# Fitting a minibinder to a DUF3703 domain-containing protein

Here is our target, a DUF3703 domain-containing protein from Sphingomonadales: MLRGRGDEDRRTAYAAEREHHRRARDGGQWAAAWSHLERAHILAQPDFRLHLVSHVDMLRFALARRDGREVVGQLLRIALVPLGSLTGRLPTGNIGRARVSAFAPMPVPDDLQSYLQQDAS

And here is the 91-residue minibinder we start from: MSFIRVFLLLALLFVAVAFGNDKLYQNVLNLIEDNEGDKKSLKAMKALYKEHPDEIKEYFKKMKKAAKEGNEEAVEELFAEFYEKFKDYFQ

The two are predicted to dock like this:
């Protein structure tokens, strides 16, 4: 039974999701491209820098897609990154999109759960 | 693009101020410079913080309180107000 993965495994999974995003984006597969950014955001939340980068990635993609609501939402979420880190209230499983509350925890996809579980408290 | 860039710079300033840690502040400045940042925009950000440090910190304090209470609307309104007040530093 896998208990959880180390930070390096999670960062590797994050980088893989970013690469999958780029491939889907370049192939015009917009829904898949968003899904990979959403998965990357879930993996990034425990790490301040990765969390910030994940929102920058979403901002860039929203700009390329000319999605004004998403652009404004991502700008606001970049400002919110330090609040999650400083309050300790990370909404686990949150996909990071403007259409969902920035504070709402969401079900973590099964294949990502081991990356988010830590053994120590 | 000016709106988006100014908003992003103010959000990153907010990130830098929020931690109050020189290492994290330098990390944010480095992120700006690594994206071939506009040195003019970086100077404007530093001037804004030098001239209004207590007001920027007060906005962060209010946003942190609202976030702790789960009041997402108040956080969004506070940041929008912060943007409107200080956007001209970058124009």
């Amino acid at each position: 039974m896998l208990r959880g993965r180390g930070d390096e495994d999670r960062r590797t999974a994050y980088a893989a999701e970013r690469e999958h995003h780029r491939r889907a984006r370049d192939g015009g597969q917009w829904a898949a491209a968003w899904s990979h950014l959403e998965r990357a955001h879930i993996l990034a939340q425990p790490d301040f820098r990765l969390h910030l980068v994940s929102h920058v990635d979403m901002l860039r993609f929203a700009l390329a897609r000319r999605d004004g609501r998403e652009v404004v939402g991502q700008l606001l979420r970049i400002a919110l990154v330090p609040l999650g880190s400083l309050t300790g209230r990370l909404p686990t499983g949150n996909i990071g999109r403007a259409r969902v509350s920035a504070f709402a925890p969401m079900p973590v996809p099964d294949d990502l759960q081991s990356y988010l579980q830590q053994d120590a408290s | 693009m000016s709106f988006i860039r100014v908003f992003l710079l103010l959000a990153l300033l907010f990130v830098a101020v929020a931690f109050g840690n020189d290492k994290l502040y330098q990390n944010v400045l480095n992120l700006i410079e690594d994206n071939e940042g506009d040195k003019k925009s970086l100077k404007a950000m530093k001037a804004l913080y030098k001239e209004h440090p207590d007001e920027i910190k007060e906005y962060f304090k209010k946003m942190k309180k609202a976030a702790k209470e789960g009041n997402e609307e108040a956080v969004e309104e506070l940041f929008a107000e912060f943007y409107e007040k200080f956007k001209d530093y970058f124009q």

The site is largely helical and hydrophobic, running from target Phe48 to Thr87, with loop residues Arg89 and Ser101 to Phe103 alongside. All structures and binding effects here are model predictions, not experimental findings. Each variant mutates the binder and is compared with its parent, the best design so far.

## 1. Phe19Met and Asn35Leu

We begin with Phe19Met in a loop and Asn35Leu in helix 2. The starting design has no reliable pose, so neither old residue has contacts we can assign.

The pair is predicted to improve binding and becomes the parent. Met19 lies against target Phe48, and Leu35 against target Val56. Flexible methionine and nonpolar leucine plausibly suit these greasy surfaces, though we cannot divide the credit.

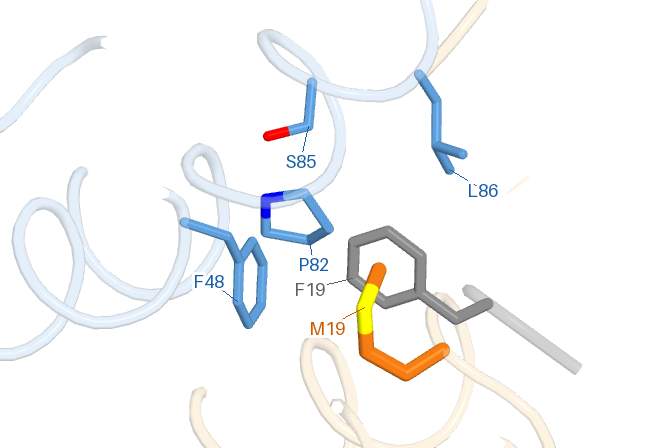
Phe19Met near target Phe48, Pro82, Ser85 and Leu86, with the old side chain gray, the new one orange and the target's residues blue. Each close-up shows one of several predicted models, with close polar atoms joined by dashes; some don't hold up in repeat predictions, and the text doesn't count them.

## 2. Leu35Pro and Gly70Phe

Leu35Pro replaces the partner of target Val56, while Gly70Phe changes a loop residue that grazes target Phe103.

Predicted binding is sharply reduced, and the pose becomes uncertain. Proline may disrupt helix 2, or the loop may lack room for a ring.

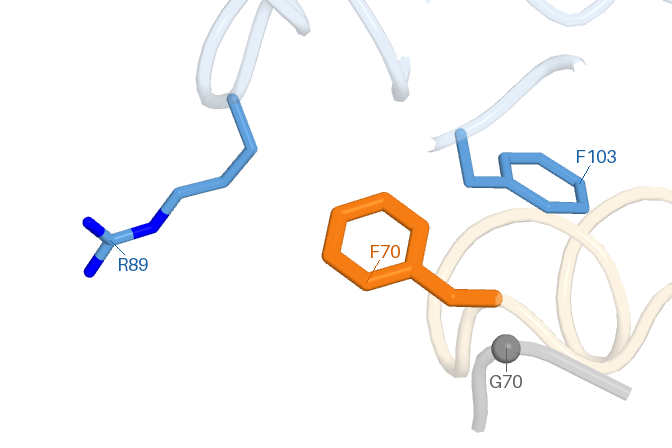
Gly70Phe beside target Arg89 and Phe103.

## 3. Val15Pro and Leu35Asn

Val15Pro alters a helix 1 residue nestled among target Phe48, Leu52, Ile78 and Pro82. Leu35Asn restores the original residue opposite target Val56.

Together they are predicted to impair binding severely, leaving no dependable pose. Proline lacks the amide hydrogen a helix needs, and asparagine is a poor hydrophobic partner, so either could be responsible.

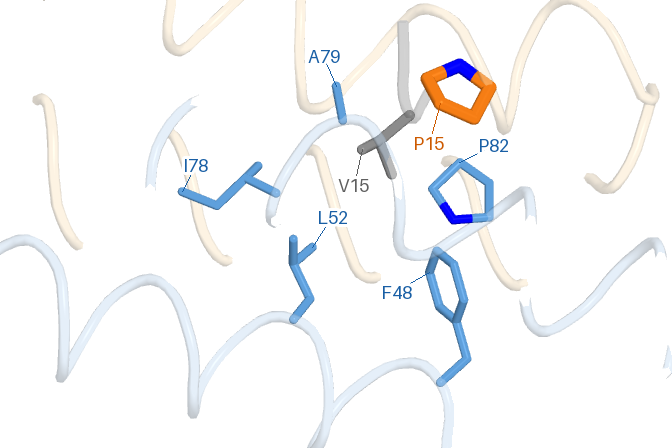
Val15Pro, laid onto the parent's pose, with target Phe48, Leu52, Ile78, Ala79 and Pro82.

## 4. Met19Leu and Lys64Leu

Now take Met19Leu and Lys64Leu. Met19 touches target Phe48, and Lys64, in helix 4, lies along target Leu83 and Leu86.

Predicted binding falls steeply, and the binder cannot be placed reliably. Leucine keeps both positions able to pack, so perhaps its shorter, branched shape is the trouble.

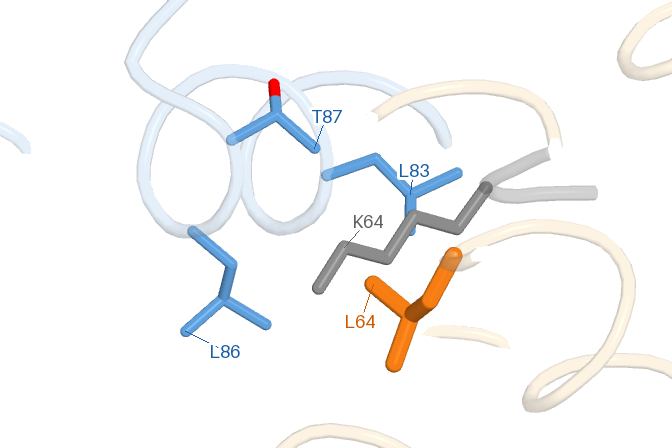
Lys64Leu near target Leu83, Leu86 and Thr87.

## 5. Leu24Val and Met63Leu

Leu24Val changes a helix 2 residue with no consistent target contact, and Met63Leu a helix 4 residue resting on target Leu83.

Predicted binding is reduced, with no trustworthy pose. Valine's weak helix preference or the loss of methionine's reach might matter.

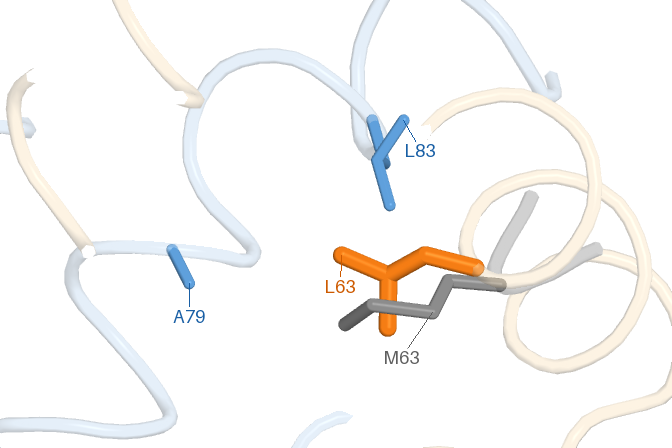
Met63Leu near target Ala79 and Leu83.

## 6. Val28Phe and Val75Met

Next come Val28Phe, in helix 2, and Val75Met, in helix 5. Val28 makes no lasting target contact, and Val75 only brushes target Leu80.

This variant is predicted to impair binding greatly, and its placement is unresolved. Such sparse contacts explain little, though larger side chains might crowd the binder's own core.

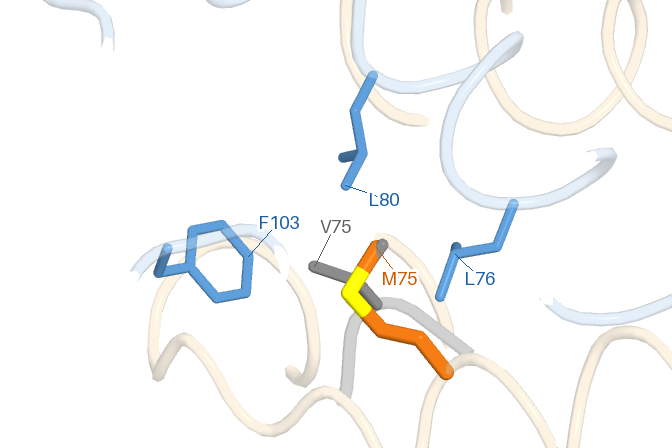
Val75Met near target Leu76, Leu80 and Phe103.

## 7. Lys64Thr and Gly70Phe

Lys64Thr shortens the side chain lying along target Leu83 and Leu86, and Gly70Phe again enlarges the residue skimming target Phe103.

Predicted binding is reduced, without a clear pose. Like leucine, threonine lacks lysine's length and charge, but the ring at 70 is an equally reasonable suspect.

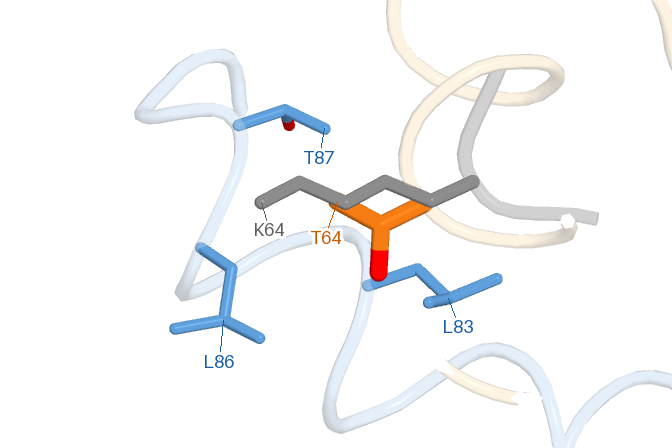
Lys64Thr near target Leu83, Leu86 and Thr87.

## 8. Ile4Leu and Phe60Ile

Ile4Leu sits in helix 1, where isoleucine meets target Leu63 and Val71. Phe60Ile removes a helix 4 ring from target Leu83 and Leu86.

The combination is predicted to impair binding, and the pose is in doubt. Isoleucine may cover those two leucines less well than phenylalanine, although position 4 could also contribute.

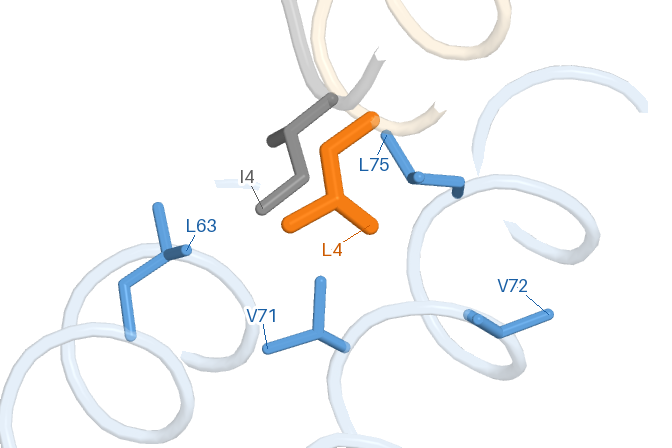
Ile4Leu near target Leu63, Val71, Val72 and Leu75.

## 9. Ala67Tyr

Here is a single mutation, Ala67Tyr, in helix 4. The alanine touches target Leu83 and Phe103.

Predicted binding is improved, and we carry Tyr67 forward. It keeps both partners, adds target Leu80, Gly84, Thr87 and Arg89, and hydrogen-bonds to the Arg89 backbone. The ring probably fills space that alanine leaves empty, outweighing the contacts lost between binder Leu35 and target Val56, and binder Lys64 and target Leu83.

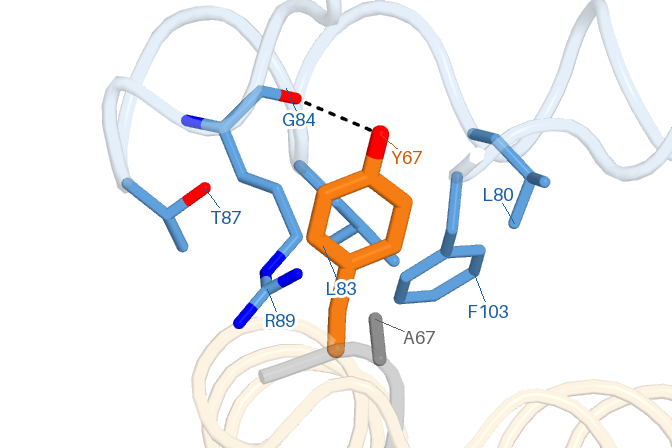
Ala67Tyr among target Leu80, Leu83, Gly84, Thr87, Arg89 and Phe103.

## 10. Ile4Thr, Leu24Asp and Glu77Lys

We now combine Ile4Thr, Leu24Asp and, in helix 5, Glu77Lys. In this parent Ile4 touches target Val71 and Leu75, while the other two have no steady partner.

The trio is predicted to improve binding, and all three are kept. Thr4 retains only target Leu75, Asp24 meets target Phe48, and Lys77 stays off the interface. Binder Val15 and Leu35 regain target Leu52 and Val56, respectively. The binder may be settling better as a whole, but no single mutation can claim the gain.

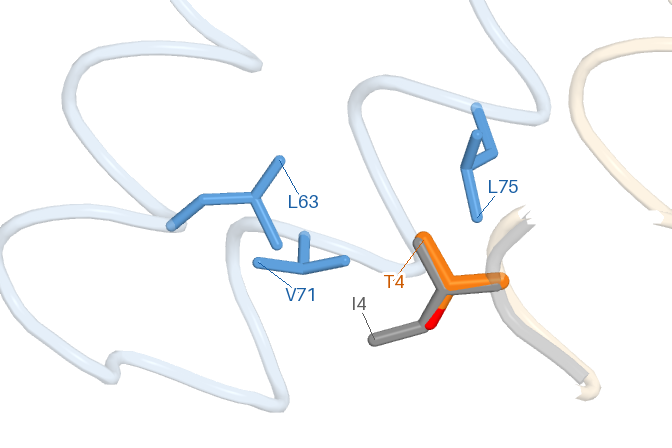
Ile4Thr near target Leu63, Val71 and Leu75.

## 11. Ala18Leu

Ala18Leu enlarges a helix 1 residue that rests on target Pro82.

Predicted binding is reduced. Leu18 does reach target Leu86, and binder Phe14 gains contacts, but binder Phe60 and Met63 both lose target Leu83, and Phe60 loses Leu86 too. The added bulk seems to displace helix 4, so a local gain can cost packing elsewhere.

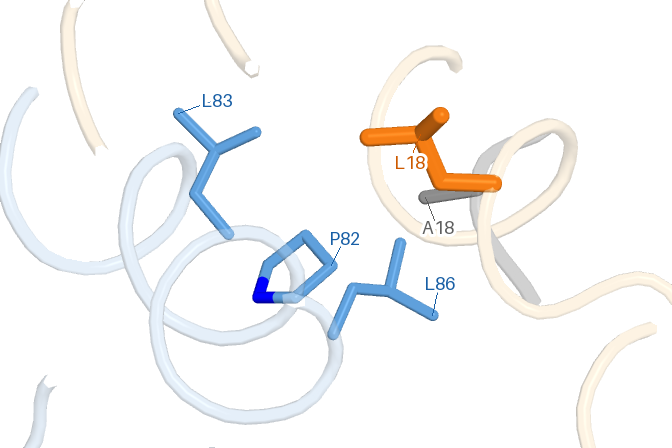
Ala18Leu near target Pro82, Leu83 and Leu86.

## 12. Gly20Pro and Asn27Val

Gly20Pro changes a loop residue with no stable target contact. Asn27Val, in helix 2, replaces one that just reaches target Arg49.

Predicted binding is improved, making this the new parent. Val27 lies against target Arg49, which now forms a salt bridge with binder Asp24. Valine may support the arginine's aliphatic stem, while Pro20, still off the target, may stiffen the loop; their shares are unknown.

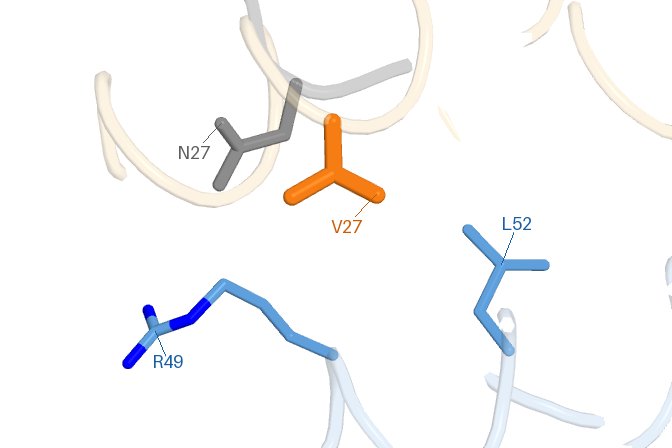
Asn27Val beside target Arg49 and Leu52.

## 13. Phe14Val, Asn30Asp and Glu76Lys

Consider Phe14Val, Asn30Asp and Glu76Lys. Phe14, in helix 1, covers target Ala79 and Leu83; Asn30 has no regular partner; and Glu76, in helix 5, leans on target Leu76.

Predicted binding is essentially unchanged, so the parent stays. Val14 only skims target Ala79 and Pro82, Asp30 remains unengaged, and Lys76 keeps its predecessor's contact. Binder Glu72 gains a hydrogen bond to the backbone of target Ala102, so small gains and losses may cancel.

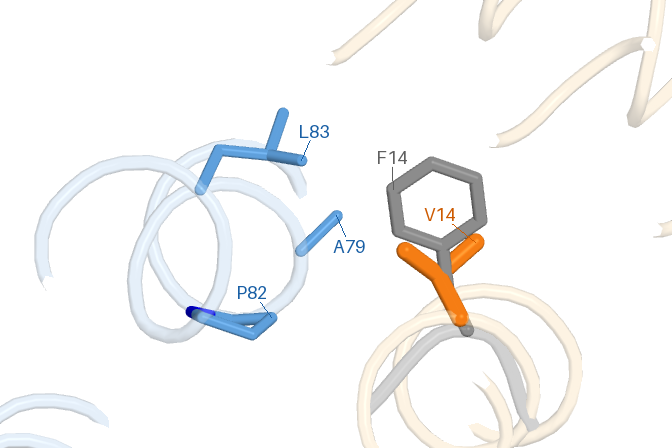
Phe14Val near target Ala79, Pro82 and Leu83.

## 14. Met19Phe, Asp24Lys and Tyr67Leu

Met19Phe changes a residue now spanning target Phe48, Pro82 and Leu86. Asp24Lys reverses the charge paired with target Arg49, and Tyr67Leu replaces the ring between target Leu83 and Phe103.

Predicted binding is greatly reduced, and no convincing pose remains. Phenylalanine is stiffer than methionine, lysine should repel arginine, and leucine lacks tyrosine's reach and hydroxyl. Any of these could contribute.

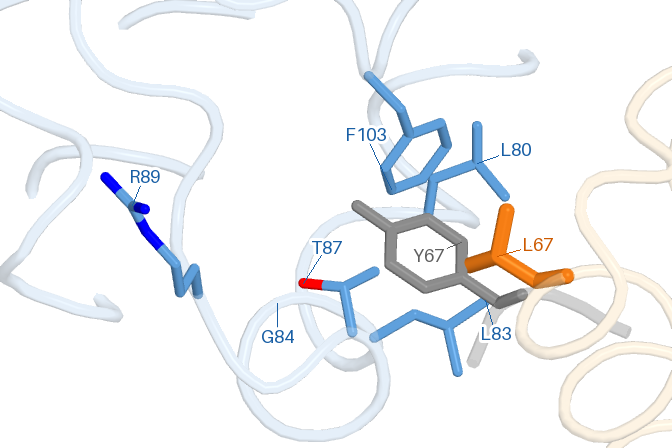
Tyr67Leu among target Leu80, Leu83, Gly84, Thr87, Arg89 and Phe103.

## 15. Met19Gly, Asp24Trp and Lys68Trp

Met19Gly strips a side chain from target Phe48, Pro82 and Leu86, and Asp24Trp replaces the partner of target Arg49. Lys68Trp alters a helix 4 residue that touches target Thr87 and hydrogen-bonds through its backbone to target Arg89.

These mutations are predicted to impair binding heavily, with the pose left unsettled. Lost packing, a missing charge and two bulky rings are all possible causes.

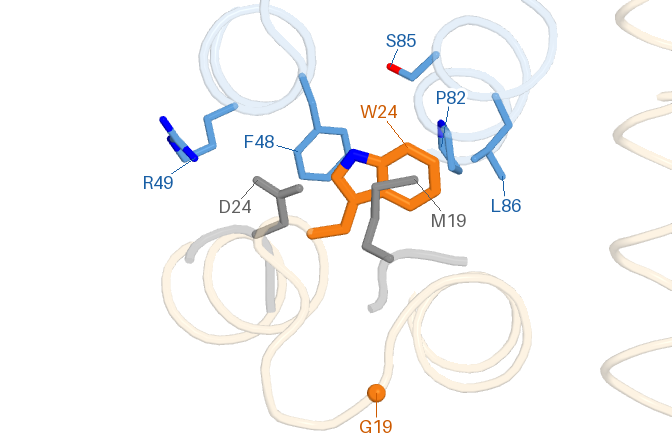
Asp24Trp and Met19Gly, laid onto the parent's pose, with target Phe48, Arg49, Pro82, Ser85 and Leu86.

## 16. Gly70Leu and Glu72Phe

Gly70Leu changes the loop glycine that grazes target Arg89 and Phe103. Glu72Phe replaces a helix 5 residue that touches target Phe103 and hydrogen-bonds to target Ser101.

Predicted binding drops sharply. Leu70 meets target Arg89 and Phe72 keeps target Phe103, but the Ser101 bond disappears. Binder Tyr67 loses its backbone's hydrogen bond to Arg89, and binder Phe79 leaves target Leu76. The new packing apparently cannot replace what is lost.

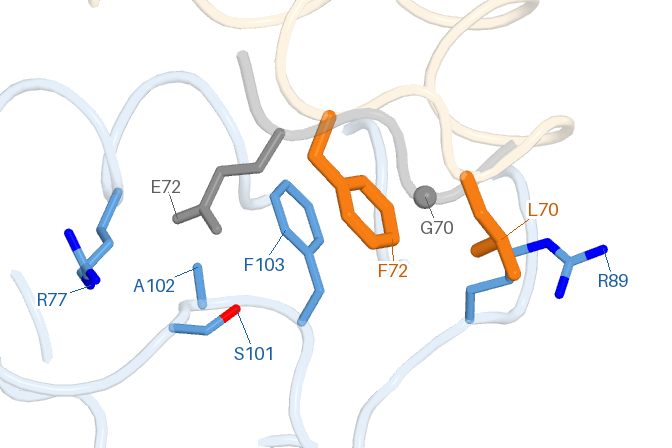
Glu72Phe and Gly70Leu near target Arg77, Arg89, Ser101, Ala102 and Phe103.

## 17. Val15Ile and Ala18Leu

Val15Ile enlarges the residue among target Phe48, Leu52, Ile78 and Pro82, while Ala18Leu enlarges its neighbor on Pro82.

The pair is predicted to impair binding. Ile15 keeps valine's partners and Leu18 adds target Leu86. Despite gains elsewhere, binder Ala11 loses target Ile78, binder Phe60 loses target Leu83, and the Asp24 salt bridge breaks. Since Ala18Leu alone also reduces predicted binding, it is the likelier cause.

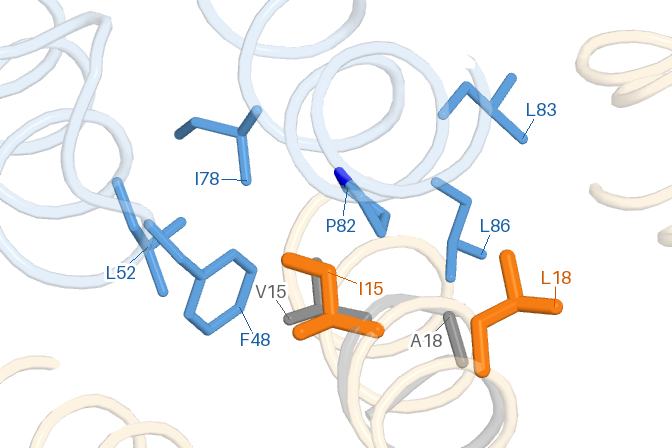
Val15Ile and Ala18Leu near target Phe48, Leu52, Ile78, Pro82, Leu83 and Leu86.

## 18. Leu12Ile, Asp24Leu and Gly70Leu

Leu12Ile changes a helix 1 residue brushing target Ile78. Asp24Leu removes the charge facing target Arg49, and Gly70Leu adds bulk beside target Arg89 and Phe103.

Predicted binding is much reduced. Ile12 has no steady partner, and Leu24 keeps target Phe48 but forfeits the salt bridge. Leu70 touches both target loop residues, yet binder Tyr67 again loses its backbone's bond to Arg89. That repetition suggests a side chain at 70 disturbs this corner.

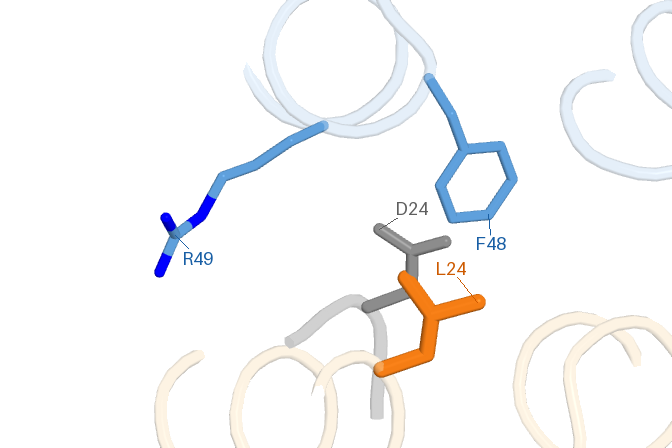
Asp24Leu beside target Phe48 and Arg49.

## What this target wants from a binder

The best design is variant 12: MSFTRVFLLLALLFVAVAMPNDKDYQVVLNLIEDLEGDKKSLKAMKALYKEHPDEIKEYFKKMKKAYKEGNEEAVEKLFAEFYEKFKDYFQ

It carries Ile4Thr, Phe19Met, Gly20Pro, Leu24Asp, Asn27Val, Asn35Leu, Ala67Tyr and Glu77Lys. Its predicted binding is greatly improved over the start, and its interface is modelled with confidence.

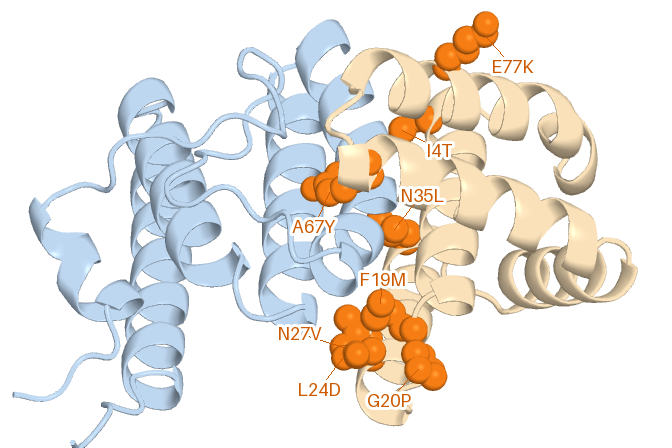
The final complex, with the target pale blue, the binder pale orange and side chains that differ from the start as orange spheres.

The predictions favor a hydrophobic face of well-matched sizes. Binder Phe7, Leu8, Ala11, Val15 and Met19 cover the target surface around Leu75, Ile78, Pro82 and Phe48. Binder Leu31 meets target Leu52 and Val56, while binder Phe60 and Met63 hold target Leu83. The clearest single gain is tyrosine at 67, which offers both broad packing and hydrogen bonding to target Arg89.

At the edges, they favor an acid at 24 and a small nonpolar residue at 27 for target Arg49, and a hydrogen-bonding side chain at 72 for target Ser101. They also favor alanine at 18, flexible methionine at 19, lysine at 64 and glycine at 70, though only the alanine is tested alone.

What they disfavor is proline within the binding helices, loss of the charge pairing, and added bulk at 18 or 70, where new contacts come at the expense of existing ones.